# Antibody changes at the surface of 2-phospho-L-lactate guanylyltransferase

The target is 2-phospho-L-lactate guanylyltransferase from Actinomycetes: MQGTVYTFETDSREGVVLLDDGSPVPFDAAAFDAGGMRFLRPGQRVRMTLDPAGGRVVLVTLHTLPDPLR

The starting antibody Fv, numbered sequentially along each chain, is: VH: QVQLQQSGPRLVRPSQTLSLTCAISGDSVSSTKYDWSWIRQSPSRGLEWLGRTFYDGRWEDDYAVSVKSRITVNPDTSRNQFTLQLNSVTPEDTALYYCARENIDTPELLRALPYWGQGTLVTVSS VL: QSALTQPASVSGSPGQSITISCTGTSSDIGGNVFVSWYQQHPDKAPKVLLYEVSKRPSGVSSRFSGSKSGNTASLTISGLQAEDQADYHCSSYDDDANVVFGGGTKLTVL

Structure prediction before any mutation:
């Protein structure tokens, strides 16, 4: 799924992504760290992966980057 | 309060480098809350964002594709300012140039440009 | 050429409402909340009217409102006044978070 970064807290490495319809989707440090980025900034386009059970973000990375090896 | 004061030559010859300076008062150029941008305006192209510099633990820059091969935006922390250099100018680079502050980590005006310099009309001609 | 399309001009009479459109793509307008509008009077720098599609900064009249539907953002000015005669610019961000502007709209108050 895709969205735009709305917030990113550098200390906790948590944030919120807004989907194209404006729905907020939170992510935690584990999802951010899996994406291989140093930080995120409001306005960046990202893609997210949910866990197989749904509802929890497990990966956030820049829209143009490949998935990092896990 | 926050002010952006521009300076630099108004006439540049073709093939030379356009250089402008934006002095900041009321903020620090190294603040992680803001990005520092250059924008130009012409009758034929309207407002055109050229690029930015910002500090996020190290100095970063982003440039518009249209000028990426010719542009440099540099911070100067000792003078609390940032500069635009645009190489190899042609008459098509004639425009009104603005510096501006982008809000990146702020409670209001997030990702807007609320503060602009006064503008510098640069003419590129022989 | 601007990345976002605005009408070149619009006009209205005092007291009327007008709407200025700003059309882009799914990546800059459709999927992006960071759409802003600027008012620019002659010989002056642009001034922020709206940010995040529809939020008004302190000191901006409630006559200015914004919305987005699909790939089109809209600025509506109600109760048109003579001082509203100006150029209006929309902005957003592309996939690389670089700023993109619309071509600008000249509003004439008749």
């Amino acid at each position: 799924m895709q969205g735009t970064v709305y917030t990113f807290e550098t200390d906790s490495r948590e944030g919120v992504v807004l989907l194209d319809d404006g729905s907020p989707v939170p992510f935690d440090a584990a999802a951010f760290d899996a994406g291989g980025m140093r930080f995120l900034r409001p306005g960046q386009r990202v893609r997210m992966t949910l866990d197989p059970a749904g509802g929890r973000v497990v990966l956030v990375t820049l829209h143009t980057l490949p998935d990092p090896l896990r | 309060q926050v002010q952006l004061q521009q300076s630099g030559p108004r006439l540049v010859r073709p093939s030379q480098t356009l250089s402008l300076t934006c002095a900041i008062s009321g903020d620090s150029v190294s603040s992680t809350k803001y990005d520092w941008s250059w924008i130009r305006q012409s009758p034929s192209r309207g407002l055109e964002w050229l690029g930015r510099t910002f500090y996020d633990g190290r100095w970063e820059d982003d440039y518009a594709v249209s000028v990426k091969s010719r542009i440099t935006v540099n911070p100067d922390t000792s003078r609390n300012q940032f500069t635009l250099q645009l190489n190899s100018v042609t008459p098509e680079d004639t425009a009104l140039y603005y510096c501006a502050r982008e809000n990146i980590d702020t409670p209001e005006l997030l990702r807007a440009l609320p503060y602009w310099g006064q503008g510098t009309l640069v003419t590129v001609s022989s | 050429q601007s990345a976002l399309t605005q009408p070149a001009s619009v006009s209205g009479s005092p007291g009327q409402s007008i709407t200025i459109s700003c059309t882009g793509t799914s990546s800059d307008i459709g999927g992006n909340v960071f759409v802003s509008w600027y008012q620019q009077h002659p010989d002056k720098a642009p001034k922020v009217l709206l940010y995040e599609v529809s939020k008004r900064p302190s000191g901006v009249s409630s006559r200015f409102s914004g919305s987005k539907s699909g790939n089109t953002a809209s600025l509506t000015i109600s109760g048109l006044q003579a001082e509203d005669q100006a150029d209006y610019h929309c902005s957003s961000y592309d996939d690389d978070a670089n700023v993109v502007f619309g071509g600008g709209t000249k509003l004439t108050v008749l």

Every structure and every shift in binding described here is a computed prediction, not a measurement.

## Light CDR1 and its neighbours

Round 1 makes the change light p.Val33Leu, which is expected to hurt. Light Val33 rests against target Tyr6 and Leu18, and with leucine the antibody cannot be placed reliably. Both side chains are hydrophobic, so size or branching may matter here.

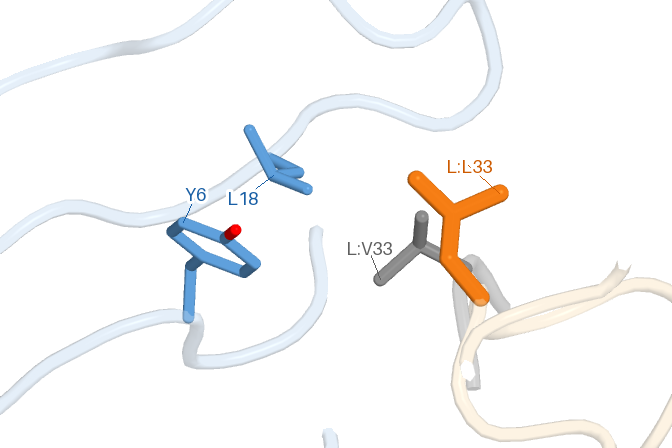
Light p.Val33Leu beside target Tyr6 and Leu18, with the old side chain gray, the new one orange and target residues blue. Only one of the repeated predictions is pictured each time, with dashes for its possible hydrogen bonds; the description keeps to bonds found in a majority of the models.

In round 2, light p.Gly30Glu + light p.Phe34Tyr + light p.Asp95Thr is expected to hurt badly. Beforehand, light Gly30 grazes target Asp20, light Phe34 lies against target Thr4, Tyr6, Pro42 and Gly43, and light Asp95 forms a salt bridge with target Arg45. The variant's placement is uncertain. Charge repulsion, an added hydroxyl and a lost charge pair are all possible causes.

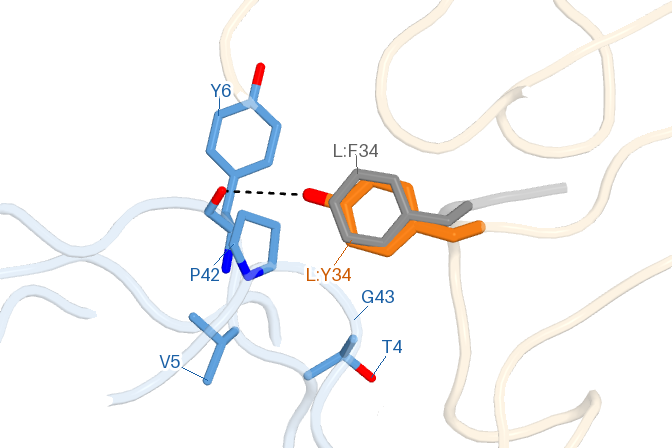
Light p.Phe34Tyr among target Thr4, Val5, Tyr6, Pro42 and Gly43.

Round 3 tries light p.Ser27Ile + light p.Gly30Asn + light p.Val33Glu, a set expected to hurt. Light Ser27 and Gly30 only skim target Arg45 and Asp20, respectively. Putting a charge where valine meets target Tyr6 and Leu18 could be costly, but no dependable structure emerges and no change is isolated.

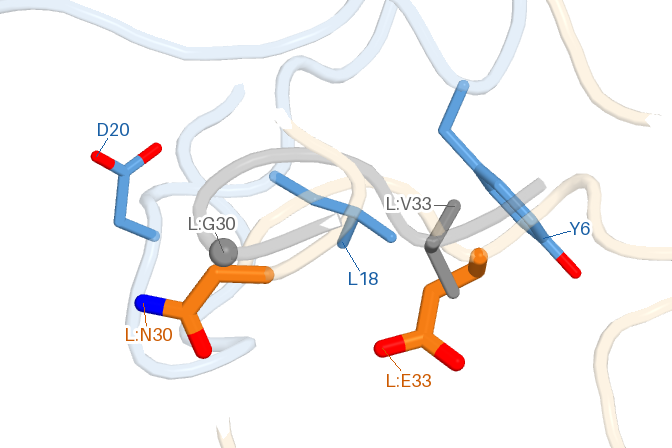
Light p.Val33Glu + light p.Gly30Asn near target Tyr6, Leu18 and Asp20.

Light p.Asn32Gln, in round 4, is expected to help greatly. The asparagine just brushes target Thr4, whereas glutamine hydrogen-bonds to the backbone of target Gly43. One extra methylene probably brings the amide within reach. Elsewhere, heavy Phe54 and Glu60 settle against target Phe39, and heavy Ile104 against target Pro42. Heavy Asp56 loses its backbone hydrogen bond to target Arg38, and light Asp95 its salt bridge to target Arg45. This variant becomes the working design.

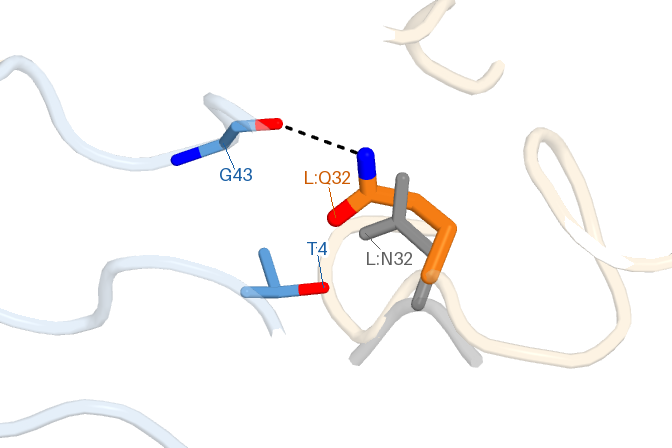
Light p.Asn32Gln beside target Thr4 and Gly43.

## Around target Arg38 to Arg45

Round 5 combines heavy p.Glu60Asp + light p.Gln32Asn + light p.Asp95Gly and is expected to hurt severely. The shorter acid at heavy 60 loses its salt bridge to target Arg38, and light 32 loses its bond to target Gly43. Light Asp95 lies along target Arg45, bonds to it backbone to backbone and hydrogen-bonds to target His63, while glycine keeps only glancing contact with target Gln44 and Arg45. Undoing round 4 likely explains part of the loss.

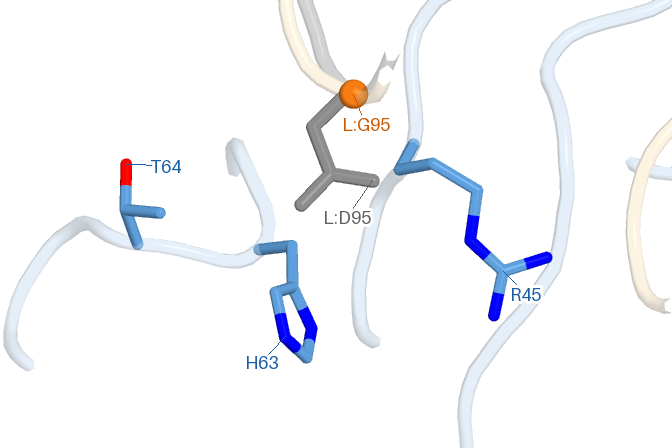
Light p.Asp95Gly with target Arg45, His63 and Thr64.

Round 6 brings light p.Phe34Arg, expected to hurt a great deal. The ring covering target Thr4, Tyr6, Pro42 and Gly43 gives way to a flexible, charged chain, and the complex is no longer well defined. This patch seems to prefer a flat, nonpolar partner.

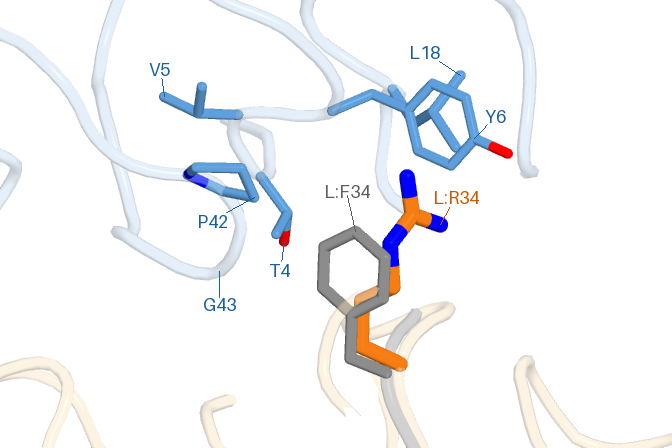
Light p.Phe34Arg laid onto the earlier design's pose, near target Thr4, Tyr6, Pro42 and Gly43.

With light p.Asp94Arg, round 7 is expected to make little difference. Either residue scarcely reaches target Gly43, which may explain why reversing the charge is tolerated. Other contacts trade off: for example, light Lys55 gains a hydrogen bond to target Tyr6, while heavy Phe54 and Glu60 leave target Phe39. The working design keeps light Asp94.

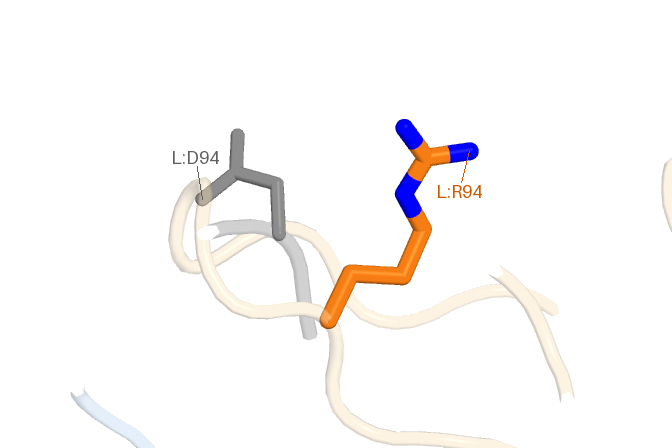
Light p.Asp94Arg, with no target residue close enough to be drawn.

Round 8, heavy p.Asp35Glu, is expected neither to help nor to hurt. Both acids form a salt bridge with target Arg41. Heavy Asp62, in the framework, now pairs with that arginine too, and the contacts do not explain why this brings no clear benefit. The change is not kept.

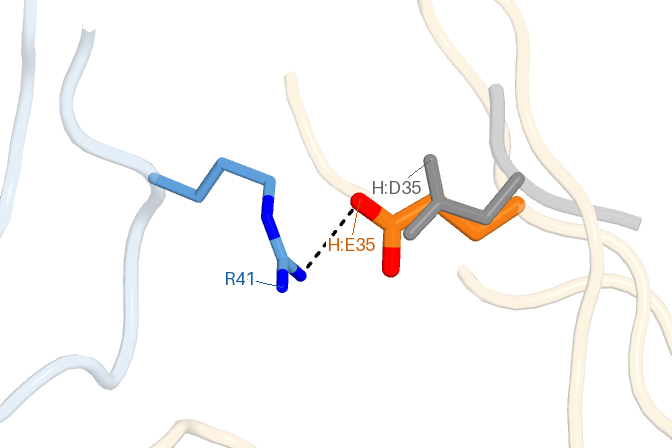
Heavy p.Asp35Glu beside target Arg41.

In round 9, heavy p.Arg111Tyr is expected to hurt sharply. Heavy Arg111, in CDR3, presses against target Pro42 and hydrogen-bonds to its backbone, despite the nearby positive charge of target Arg41. Tyrosine removes that like-charge pairing but yields no trustworthy placement. Arginine's reach and hydrogen-bond donors probably outweigh any repulsion.

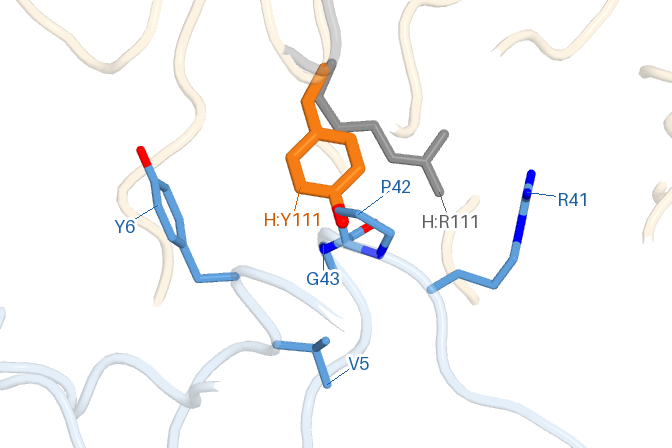
Heavy p.Arg111Tyr overlaid on the earlier design's pose, near target Tyr6, Arg41, Pro42 and Gly43.

Round 10 joins heavy p.Glu60Asp + heavy p.Glu102Asp + light p.Gly31Asp, and together they are expected to hurt badly. In the working design, heavy Glu60 engages target Arg38 and Phe39, heavy Glu102 has no lasting target contact, and the light Gly31 backbone bonds to target Thr4 and Arg45. The new contacts cannot be read with confidence. An acid at light 31 might be repelled by target Asp20, though either shortened heavy side chain could also be responsible.

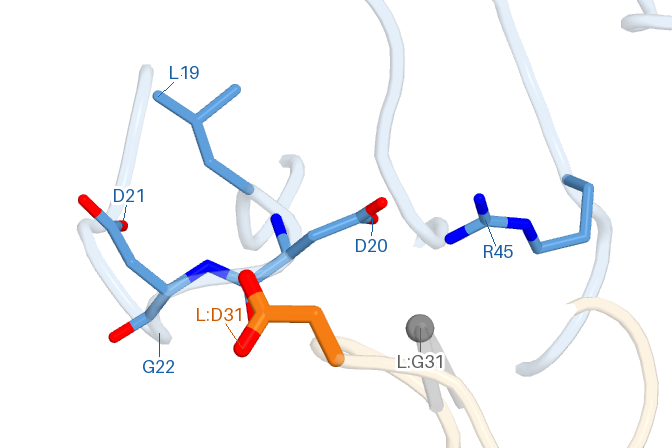
Light p.Gly31Asp laid onto the earlier design's pose, near target Asp20, Asp21 and Arg45.

Light p.Asp95Arg is the change in round 11, and it is expected to hurt. Arginine preserves the backbone bond and packing with target Arg45, as well as a hydrogen bond to target His63, so the contacts do not explain the decline. A positive charge beside target Arg45 is one possible cost.

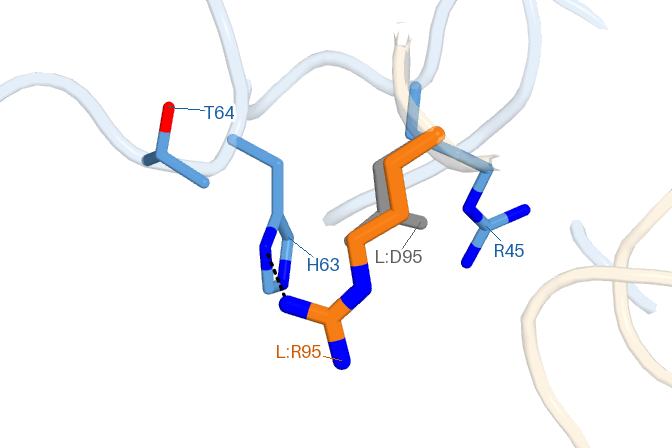
Light p.Asp95Arg with target Arg45, His63 and Thr64.

## The target Tyr6 strand and nearby loops

Round 12 tests heavy p.Leu110Tyr + light p.Phe34His + light p.Asp95Tyr, which is expected to hurt greatly. Heavy Leu110 and light Phe34 both lean on target Tyr6, while light Asp95 holds target Arg45 and His63. The variant has no reliable arrangement on the target. Added bulk or a more polar ring at light 34 could be at fault, but their effects cannot be separated.

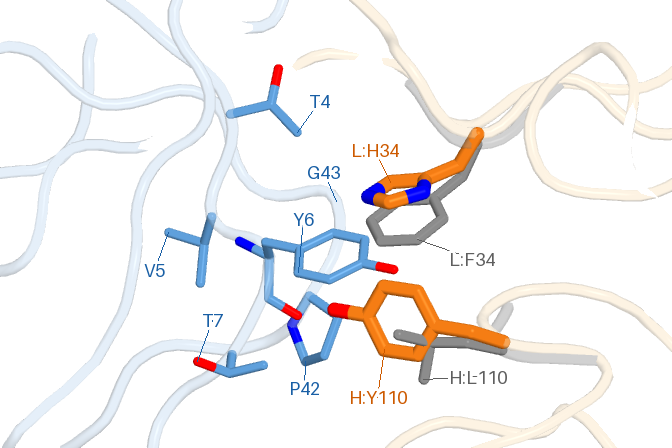
Light p.Phe34His + heavy p.Leu110Tyr overlaid on the earlier design's pose, near target Thr4, Tyr6, Pro42 and Gly43.

In round 13, light p.Gly31His is expected to help. Glycine offers only backbone hydrogen bonds, to target Thr4 and Arg45. Histidine keeps the bond to Thr4 and trades the other for packing against target Asp20 and Arg45. Covering this extra surface apparently outweighs the loss of contact between light Val33 and Phe34 and target Thr4. The working design takes on light His31.

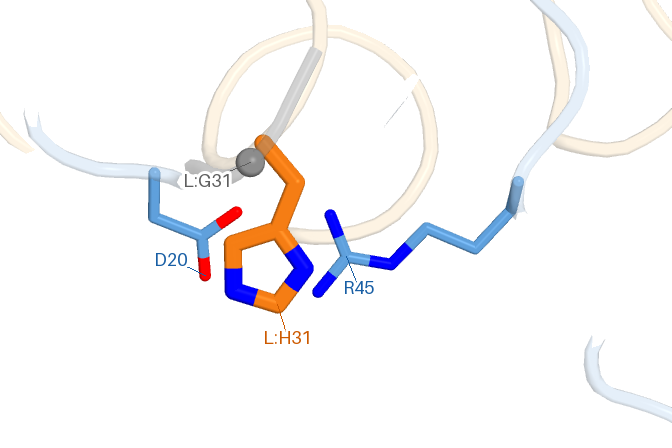
Light p.Gly31His beside target Asp20 and Arg45.

Round 14 applies heavy p.Val29Ile + heavy p.Asp35Glu + light p.Asp96Glu, a combination expected to help. Heavy 29 has no persistent target contact before or after. Heavy Glu35 keeps the salt bridge to target Arg41, and heavy Asp62 again joins in, while heavy Glu60 slips off target Phe39. Light 96 extends its faint contact from target Gln44 to include Arg41 and His63. Heavy p.Asp35Glu alone is neutral in round 8, so the source of the gain is unclear. All three changes are carried forward.

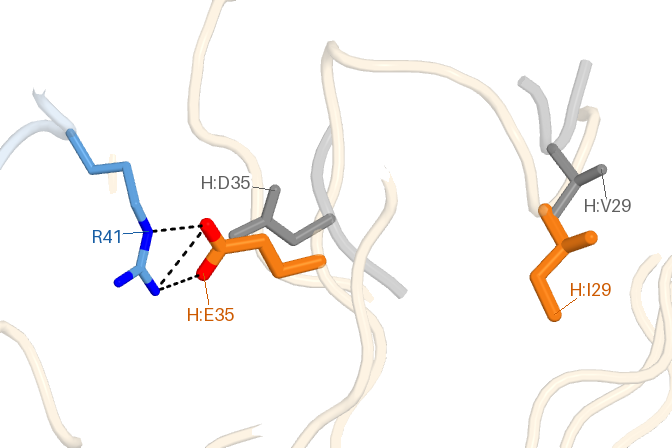
Heavy p.Asp35Glu + heavy p.Val29Ile, with target Arg41.

For round 15, heavy p.Glu60Asp + heavy p.Leu110Arg + light p.Ala97Gly is expected to hurt severely. Heavy Asp60 retains the salt bridge to target Arg38 this time, and heavy Arg110 still meets target Tyr6 while adding Pro42. Light Gly97 loses alanine's fit against target Gly43 and Gln44. Light Val33 also leaves target Tyr6, and light Asp95 loses its backbone bond to target Arg45. A loosened light CDR3 is plausible, but the heavy changes may contribute.

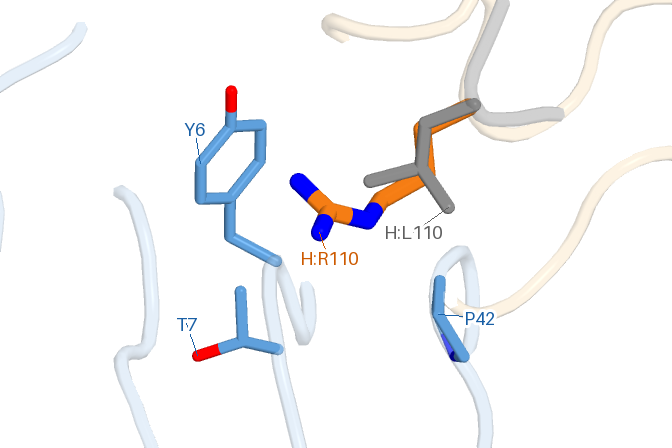
Heavy p.Leu110Arg near target Tyr6, Thr7 and Pro42.

Round 16 makes heavy p.Arg111Thr + light p.His31Asp + light p.Asp95Ser and is expected to hurt a great deal. The original residues engage target Pro42, Thr4 and Arg45, and without them the antibody's position is unresolved. Threonine is probably too short to replace arginine's bond to target Pro42, although no single change can be blamed. The working design stands.

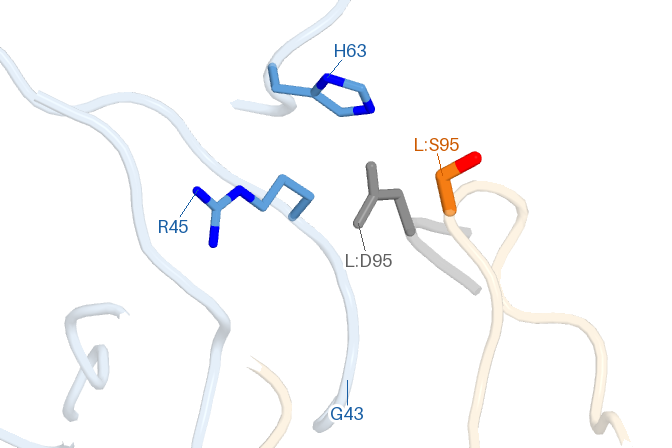
Light p.Asp95Ser laid onto the earlier design's pose, near target Gly43, Arg45 and His63.

## The whole interface

The best design is that of round 14, predicted to be far better than the start, with a confidently modelled interface. It carries heavy p.Val29Ile + heavy p.Asp35Glu + light p.Gly31His + light p.Asn32Gln + light p.Asp96Glu.

Its sequence is: VH: QVQLQQSGPRLVRPSQTLSLTCAISGDSISSTKYEWSWIRQSPSRGLEWLGRTFYDGRWEDDYAVSVKSRITVNPDTSRNQFTLQLNSVTPEDTALYYCARENIDTPELLRALPYWGQGTLVTVSS VL: QSALTQPASVSGSPGQSITISCTGTSSDIGHQVFVSWYQQHPDKAPKVLLYEVSKRPSGVSSRFSGSKSGNTASLTISGLQAEDQADYHCSSYDDEANVVFGGGTKLTVL

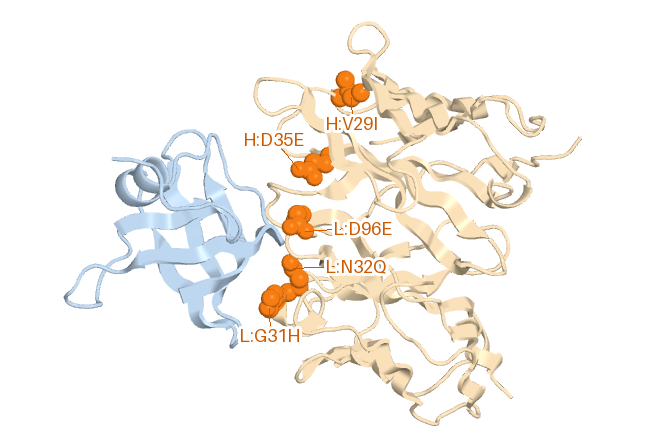
The whole final complex, with the target pale blue, the binder pale orange and side chains that differ from the start as orange spheres.

The predictions favor a binder that meets the target's loop arginines with acids: heavy Glu35 and Asp62 at target Arg41, and heavy Asp56 and Glu60 at target Arg38, with heavy Phe54 against target Phe39. Around target Tyr6 they favor the nonpolar light Val33, light Phe34 and heavy Leu110. Exposed target backbone suits long hydrogen-bonding side chains, namely light Gln32 at target Gly43 and heavy Arg111 at target Pro42. Light His31 and Asp95 cover target Arg45, and the small light Ala97 fits against target Gly43 and Gln44.

Single changes argue against leucine at light 33, asparagine at light 32, arginine at light 34 or 95, and tyrosine at heavy 111. Aspartate at heavy 60 or light 31 and polar rings at light 34 also look unfavorable, though that evidence comes only from combined changes.